The target is a bacterial ATP-dependent RNA helicase HrpB C-terminal domain-containing protein.

Target sequence: MCEGRRSFAELREAARAGELVEWLRGRLTPEQSRVLARMAPERVALARGRQARVRYEAGKTPHVASRLQDFFGMREGPKVAGGRVRVVLQLLAPNQRPVQVTTDLAGFWSRHYPRVRRELGRRYPRHAWPEDPLAGLKE

Starting nanobody (both chains numbered sequentially): QVQLVESGGGLVQPGGRLRLSCAASGFTFSPDNMQWYRQSPGTERELVAAINDWLGLTDYGDSVKGRFTISRDNAKTTVYLEMNSLKPEDTATYYCSAFHKRELYWGRGTQVTVSS

A model of the two together, with the target as the first chain:
Amino acid sequence: MCEGRRSFAELREAARAGELVEWLRGRLTPEQSRVLARMAPERVALARGRQARVRYEAGKTPHVASRLQDFFGMREGPKVAGGRVRVVLQLLAPNQRPVQVTTDLAGFWSRHYPRVRRELGRRYPRHAWPEDPLAGLKE
Amino acid sequence: QVQLVESGGGLVQPGGRLRLSCAASGFTFSPDNMQWYRQSPGTERELVAAINDWLGLTDYGDSVKGRFTISRDNAKTTVYLEMNSLKPEDTATYYCSAFHKRELYWGRGTQVTVSS
Repeated sequence: MCEGRRSFAELREAARAGELVEWLRGRLTPEQSRVLARMAPERVALARGRQARVRYEAGKTPHVASRLQDFFGMREGPKVAGGRVRVVLQLLAPNQRPVQVTTDLAGFWSRHYPRVRRELGRRYPRHAWPEDPLAGLKE
Repeated sequence: QVQLVESGGGLVQPGGRLRLSCAASGFTFSPDNMQWYRQSPGTERELVAAINDWLGLTDYGDSVKGRFTISRDNAKTTVYLEMNSLKPEDTATYYCSAFHKRELYWGRGTQVTVSS
């Protein structure tokens, strides 16, 4: 959902991604709406009950951007199209700086997280950086 | 004005090699994340490779792991995709992309055709 002041480019993107979906919902039967929600959900669940908006662009793989901490406890990234399509993950540092773009969350945890933990743990010592990313976080 | 210009595509035989380049200009600050995507007619665009300069990380799509390598020059103005052991399935238009301020920017693409 868009909030506050918006650039022209942001408004155009919102119209393509969000408003088109809402316009279609108004024209669909309840059954058709349920199918759409399963195949192209507006949001996907991340760890600890968090929801992330899925960005859908024509001809491109769906993607989400969220802080890396929102993925602790997850082995695999979210999928759409009834579990058939992996969502591209834009993993962010606490300051919203991109860490990595990937479709392979499990591989990211095994190959890259140890180094990422060391680097970001030094920079953000007040944030939780568990040694085992699959153990999740406590609030 | 932001520009991403791909080059290095062409026709190559199976088992061959190509090196794609993407020149990035017009960004106020060099993007931390740059990617290669590809798309064949009638398919969705898919992520091929990604690089993050801040932490020195790379990642790859399953179908290209071990065959493709993404890298970036020291000046952070050009990103490369080294493509080895090419297969007919790698035939596609390859697009350079940059993630900057939560927006994706795209080049016009360069065609790679792998055919005997």

All structures and effects on binding described here are calculated, and only experiments could confirm them.

The first step makes the replacement K101R in CDR3 of the nanobody, where the lysine has no steady contact with the target. Predicted affinity increases. The arginine also lacks a steady partner, but contacts change elsewhere: nanobody Y37 gains a hydrogen bond to the backbone of target V101, and nanobody E44 a salt bridge with target R86, while nanobody T58 loses its backbone bond to target H112. Any benefit therefore seems indirect. This variant becomes the template, the design on which further replacements are made and against which they are judged.

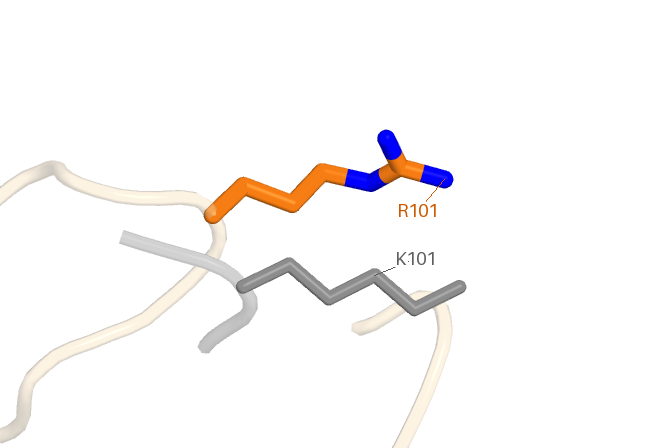
K101R, with no target residue near enough to draw; close-ups show the old side chain in gray, the new one in orange and target residues in blue. Throughout, dashed lines are the polar contacts of just the one model drawn; the discussion ignores those that don't recur across predictions.

Step 2 tests R102L at the next CDR3 position, whose backbone forms a hydrogen bond with target R55. The replacement is predicted to weaken binding. Leucine only grazes target A65, and the bond to R55 disappears. Since that bond comes from the main chain, the hydrophobic side chain may alter how the loop sits. The template keeps R102.

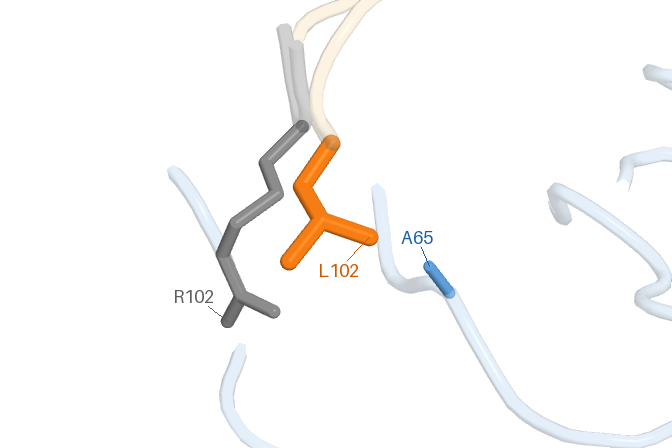
R102L beside target A65.

Step 3 combines N33S in CDR1, D59G in CDR2 and E103K in CDR3. In the template, N33 rests against target P98 and bonds to the backbone of target V99. D59 forms a hydrogen bond with target Q100, a salt bridge with R111 and a contact with H112. E103 pairs with target R55, though it also lies near the like charge of target E57.

Predicted affinity is much lower, and the set is discarded. Serine and glycine make only faint contacts, and lysine has no steady partner. Removing acidic groups that face target arginines is a plausible cause, but the effects of the three replacements cannot be separated.

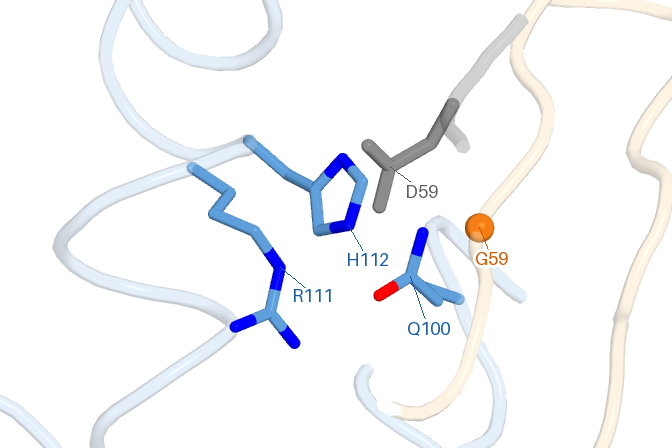
D59G with target Q100, R111 and H112.

Step 4 introduces N33A and Q35N in CDR1 and N52T in CDR2, all facing the target segment from P98 to V101. N33 touches P98 and bonds to the V99 backbone, Q35 touches V101 and bonds to its backbone, and N52 bonds to the backbone of P98 and V99.

Together they are predicted to strengthen binding greatly, and the variant becomes the template. The nanobody shifts on the target. Its A33 and N35 make only light contact, while T52 lies against target P98, V99 and Q100 and keeps the hydrogen bond to V99. Smaller side chains may let this face settle more snugly against the target strand, although this step alone cannot assign the gain to any one of them.

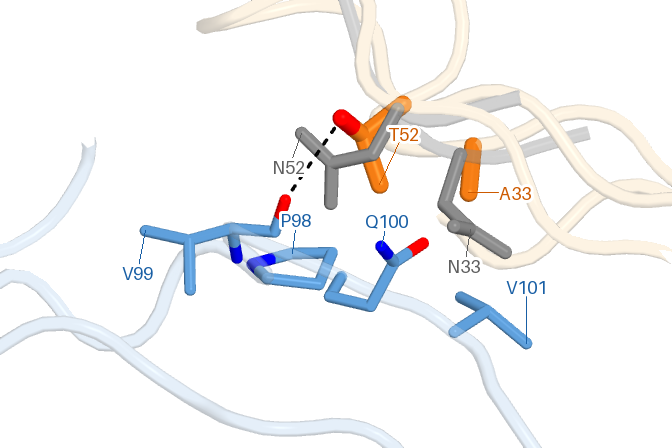
N52T and N33A with target P98, V99, Q100 and V101, the old nanobody overlaid on the new pose.

In step 5, W54D in CDR2 accompanies F99V and R102D in CDR3. The tryptophan contacts target A93, V99, L120 and R123, the phenylalanine contacts target A65, Q90 and P98, and the arginine now forms a hydrogen bond with target Q96. The combination is predicted to be neutral. D54 forms a salt bridge with target R123, the new valine retains only the Q90 contact, and D102 has no steady partner. The new charge pair may offset the lost packing, or these large side chains may matter less than their contacts suggest. The template is unchanged.

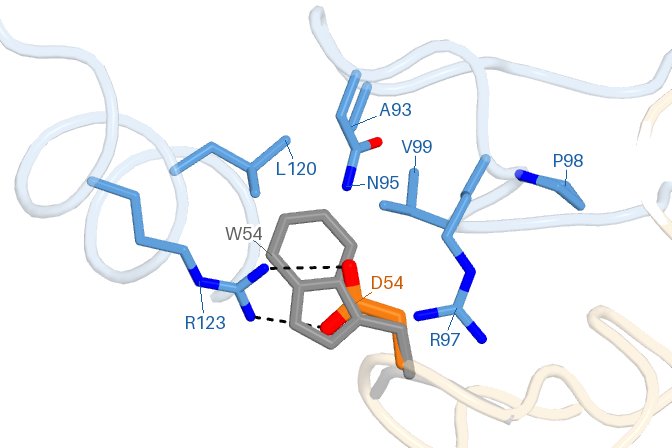
W54D among target A93, R97, V99, L120 and R123.

Step 6 makes the single reversion T52N, replacing the threonine that touches target P98, V99 and Q100 and bonds to the V99 backbone. Predicted affinity decreases sharply, so T52 stays. Asparagine again bonds to the backbone of P98 and V99 but does not reproduce the packing, and nanobody L55 loses contact with target V99. Threonine probably suits this site because it offers both a hydroxyl for the backbone and a methyl group for close contact. With A33 and N35 in place, hydrogen bonding alone appears insufficient.

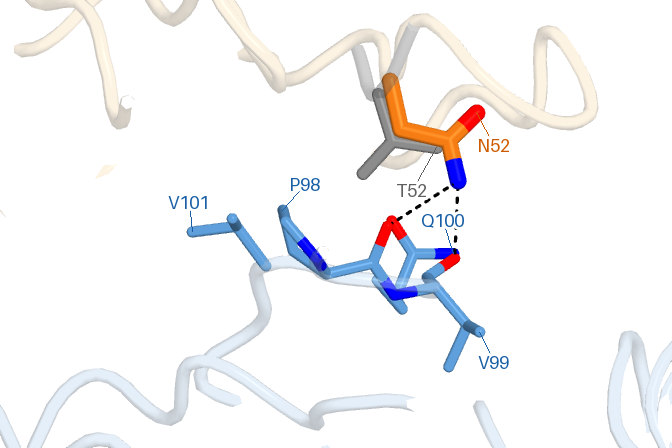
T52N against target P98, V99, Q100 and V101.

Step 7 joins A50S and L55V in CDR2 with F99Y in CDR3. A50 touches target V101, L55 touches target V99 and E119 and makes a backbone bond to R115, and F99 lies against target A65, Q90 and P98. This set is predicted to be deleterious and is not retained. Serine adds a hydrogen bond to the backbone of target V101, but the shorter valine trades contact with target V99 for R115, and tyrosine loses target A65. Poorer nonpolar packing may outweigh the added bond, though no single replacement can be blamed.

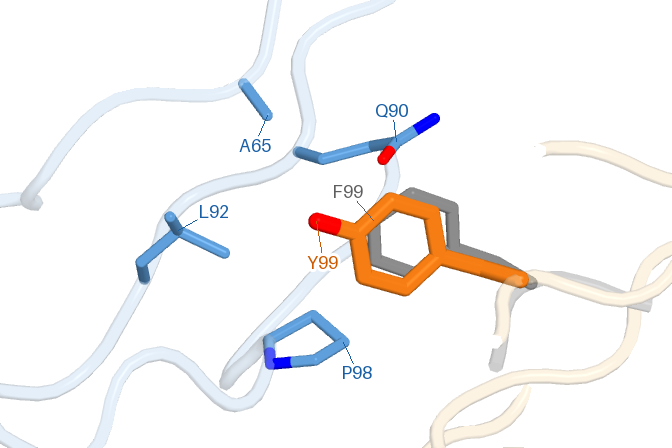
F99Y with target A65, Q90, L92 and P98.

Step 8 tests A33I in CDR1, where alanine just reaches target P98 and V101. The replacement is predicted to weaken binding substantially. Isoleucine makes fuller contact with both residues, but nanobody T52 loses target P98, R102 loses its bond to target Q96, and L104 loses target H63. The branched side chain probably acts as a wedge, improving its own contacts while holding other residues away. Alanine is kept.

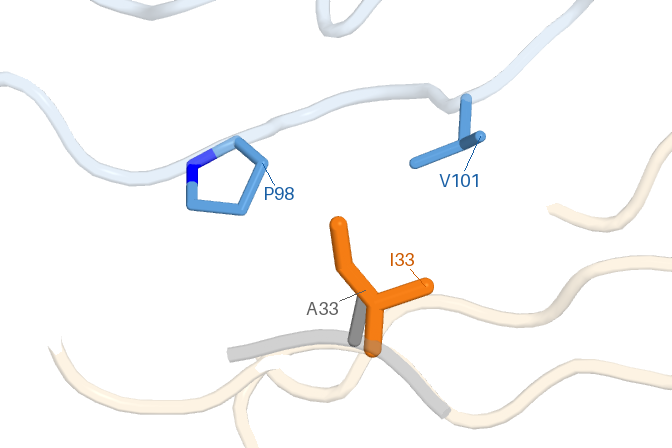
A33I beside target P98 and V101.

Step 9 is T58V in CDR2, at a residue whose backbone bonds to target Q100 and H112. Predicted affinity is about the same. Valine keeps the bond to H112 and loses that to Q100, while nanobody R102 gains a bond to the backbone of target A65. Because position 58 binds through its main chain, the threonine hydroxyl seems dispensable. With no clear gain, the template retains T58.

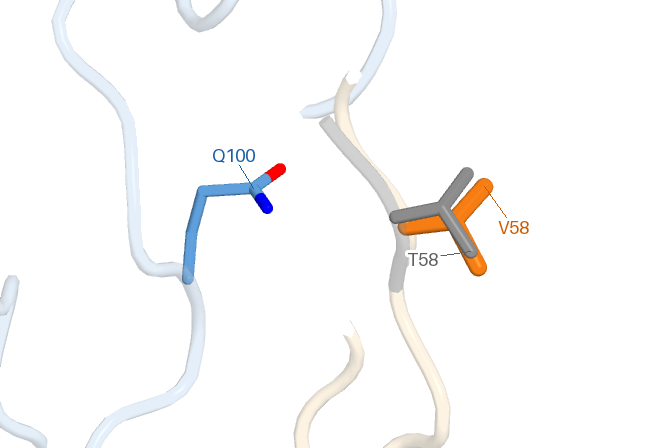
T58V near target Q100.

Step 10 introduces N35W in CDR1, replacing an asparagine in marginal contact with target V101. The effect on binding is predicted to be neutral, and N35 remains. Tryptophan reaches target H63, Q90 and V101, and nanobody Y37 gains contacts with target G59, K60 and T61. However, framework residues R45 and W106 lose their hydrogen bonds to target T61 and E57, respectively. There is evidently room for the ring in the model, but the gains and losses may cancel.

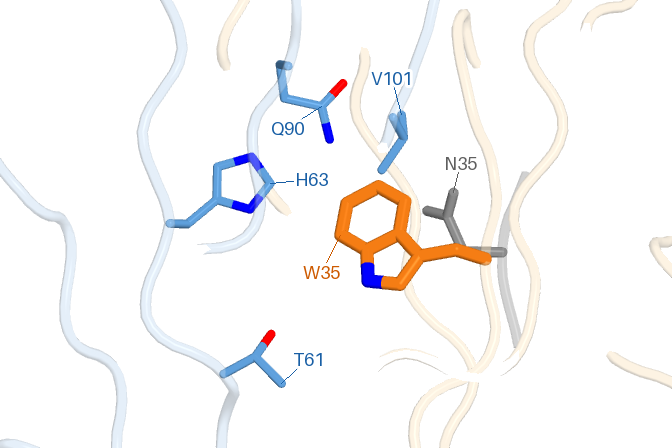
N35W with target T61, H63, Q90 and V101.

Step 11 combines T52I and L57M in CDR2 with L104M in CDR3. T52 holds the target segment from P98 to Q100 through packing and a hydrogen bond, L57 touches target H112, and L104 touches target H63. Predicted affinity falls steeply, and the template stands.

Isoleucine contacts only target V99 and cannot form the side-chain hydrogen bond. M57 touches target V116 instead of H112, and M104 still meets H63. The change at position 52 is a likely contributor, consistent with a need for both features of threonine, but the methionines may share responsibility.

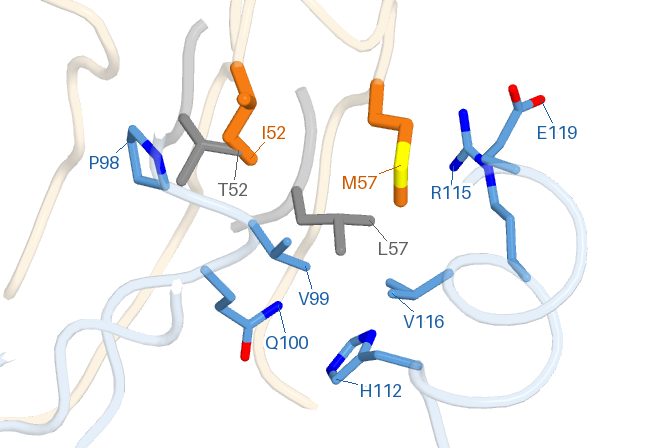
T52I and L57M with target P98, V99, Q100, H112 and V116.

Step 12 makes D32R in CDR1 together with L57W and T58N in CDR2. D32 forms a salt bridge with target R97 and touches P98, L57 contacts target H112, and the T58 backbone bonds to target Q100 and H112. The set is predicted to be strongly deleterious and is dropped. The variant cannot be placed reliably on the target, so its contacts are unknown. An arginine facing target R97 could be repelled, and tryptophan could crowd the helix bearing H112, but both explanations are conjecture.

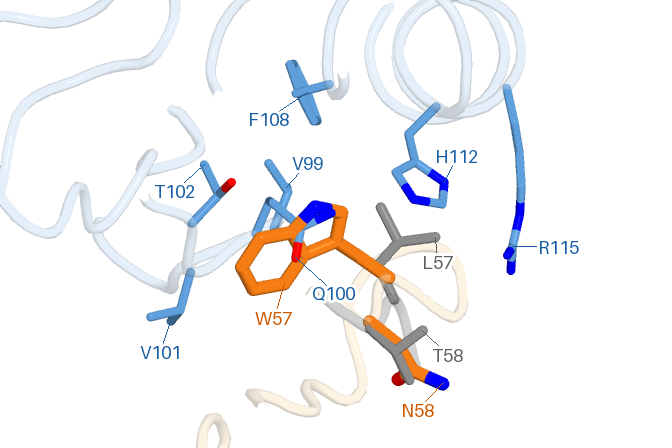
L57W and T58N overlaid on the template's pose, near target Q100, F108, H112 and R115.

Step 13 returns to the CDR1 asparagine that lightly touches target V101, with N35I. Predicted affinity changes little. Isoleucine is likewise in weak contact with V101, and framework R45 exchanges its backbone bond to target T61 for a packing contact. Asparagine, tryptophan and isoleucine thus perform similarly, suggesting that position 35 is permissive in this pose. The template keeps N35.

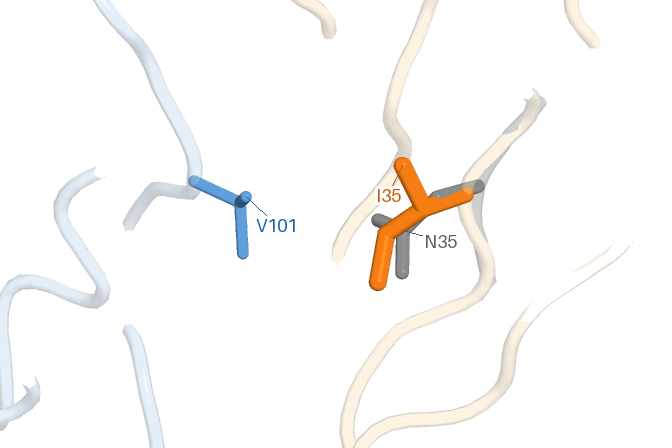
N35I beside target V101.

In step 14, T58A shortens the CDR2 residue whose backbone bonds to target Q100 and H112. This replacement is predicted to be neutral and is not carried forward. Like valine, alanine preserves the bond to H112 and loses that to Q100. Neither the hydroxyl nor the branching of threonine appears necessary, as expected for a main-chain contact.

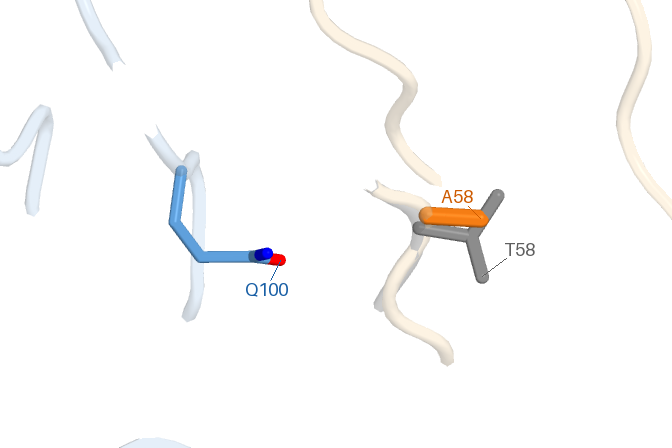
T58A near target Q100.

Step 15 tests L104Q in CDR3, where leucine lies against target H63. Predicted affinity is higher, and the variant becomes the template. Glutamine maintains the contact and adds a hydrogen bond to H63. Nearby, nanobody F99 leaves target P98 and gains H63 and V88, and framework Y37 meets target T61. An amide probably suits the polar histidine ring better than a purely hydrocarbon side chain, and the repacking of F99 may also contribute.

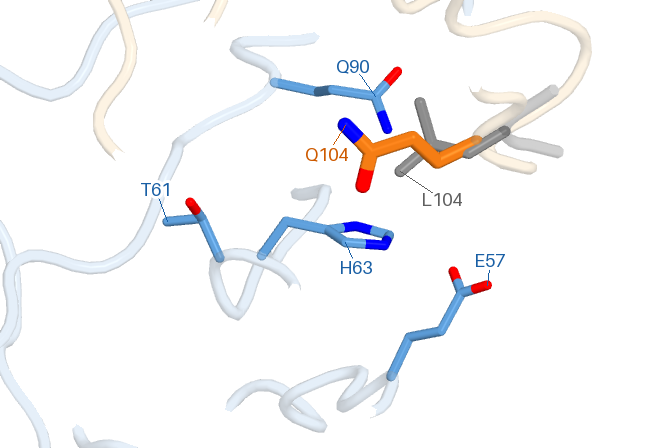
L104Q with target E57, T61, H63 and Q90.

Step 16 makes L57F in CDR2, where leucine now touches target H112 and R115. Predicted affinity is essentially unchanged. The ring contacts target V99, R115, V116 and E119, but nanobody L55 loses its contact with target V99 and its bond to R115, and nanobody D32 loses its salt bridge with target R97. The larger side chain seems to redistribute contacts without a net benefit, and L57 is retained.

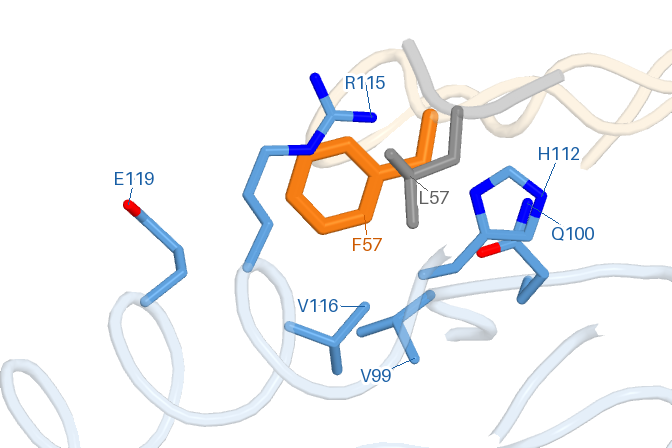
L57F among target V99, H112, R115, V116 and E119.

The best design is the template from step 15, carrying N33A, Q35N, N52T, K101R and L104Q. Its predicted affinity is much higher than that of the starting nanobody, and its interface is modelled with confidence.

Final sequence: QVQLVESGGGLVQPGGRLRLSCAASGFTFSPDAMNWYRQSPGTERELVAAITDWLGLTDYGDSVKGRFTISRDNAKTTVYLEMNSLKPEDTATYYCSAFHRREQYWGRGTQVTVSS

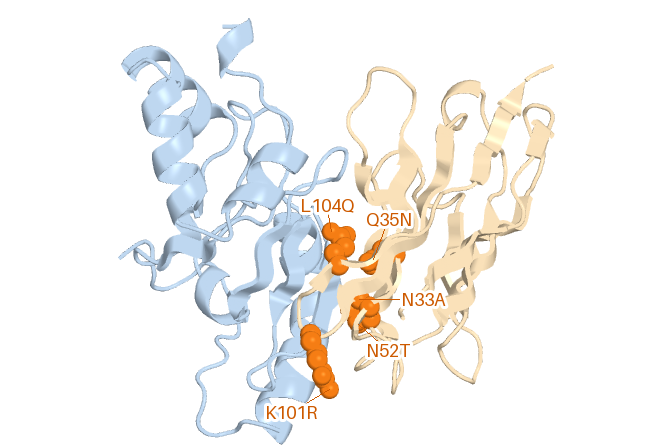
The final complex, with the target in pale blue, the nanobody in pale orange and side chains that differ from the start as orange spheres.

Against this target, the predictions favor a close fit to the segment from P98 to V101. The clearest preferences are threonine at nanobody position 52, which both packs and forms a hydrogen bond, and a small residue such as alanine at 33. In CDR3 they favor glutamine at 104 to engage target H63, arginine over leucine at 102, and arginine over lysine at 101, the latter without a direct contact to explain it.

Around this core, the modelled interface uses nonpolar nanobody residues A50, W54, L55, L57 and F99, while acidic D32 and D53 pair with target R97, and D59 with target R111. These assignments are less certain, because most were altered only in combination or not at all. Positions 35 and 58 tolerate several side chains, and 57 accepts phenylalanine without a predicted gain. The predictions argue against branched bulk at 33, against giving up either the packing or the hydrogen bond at 52 and, more tentatively, against removing or reversing the negative charges that face the target's arginines.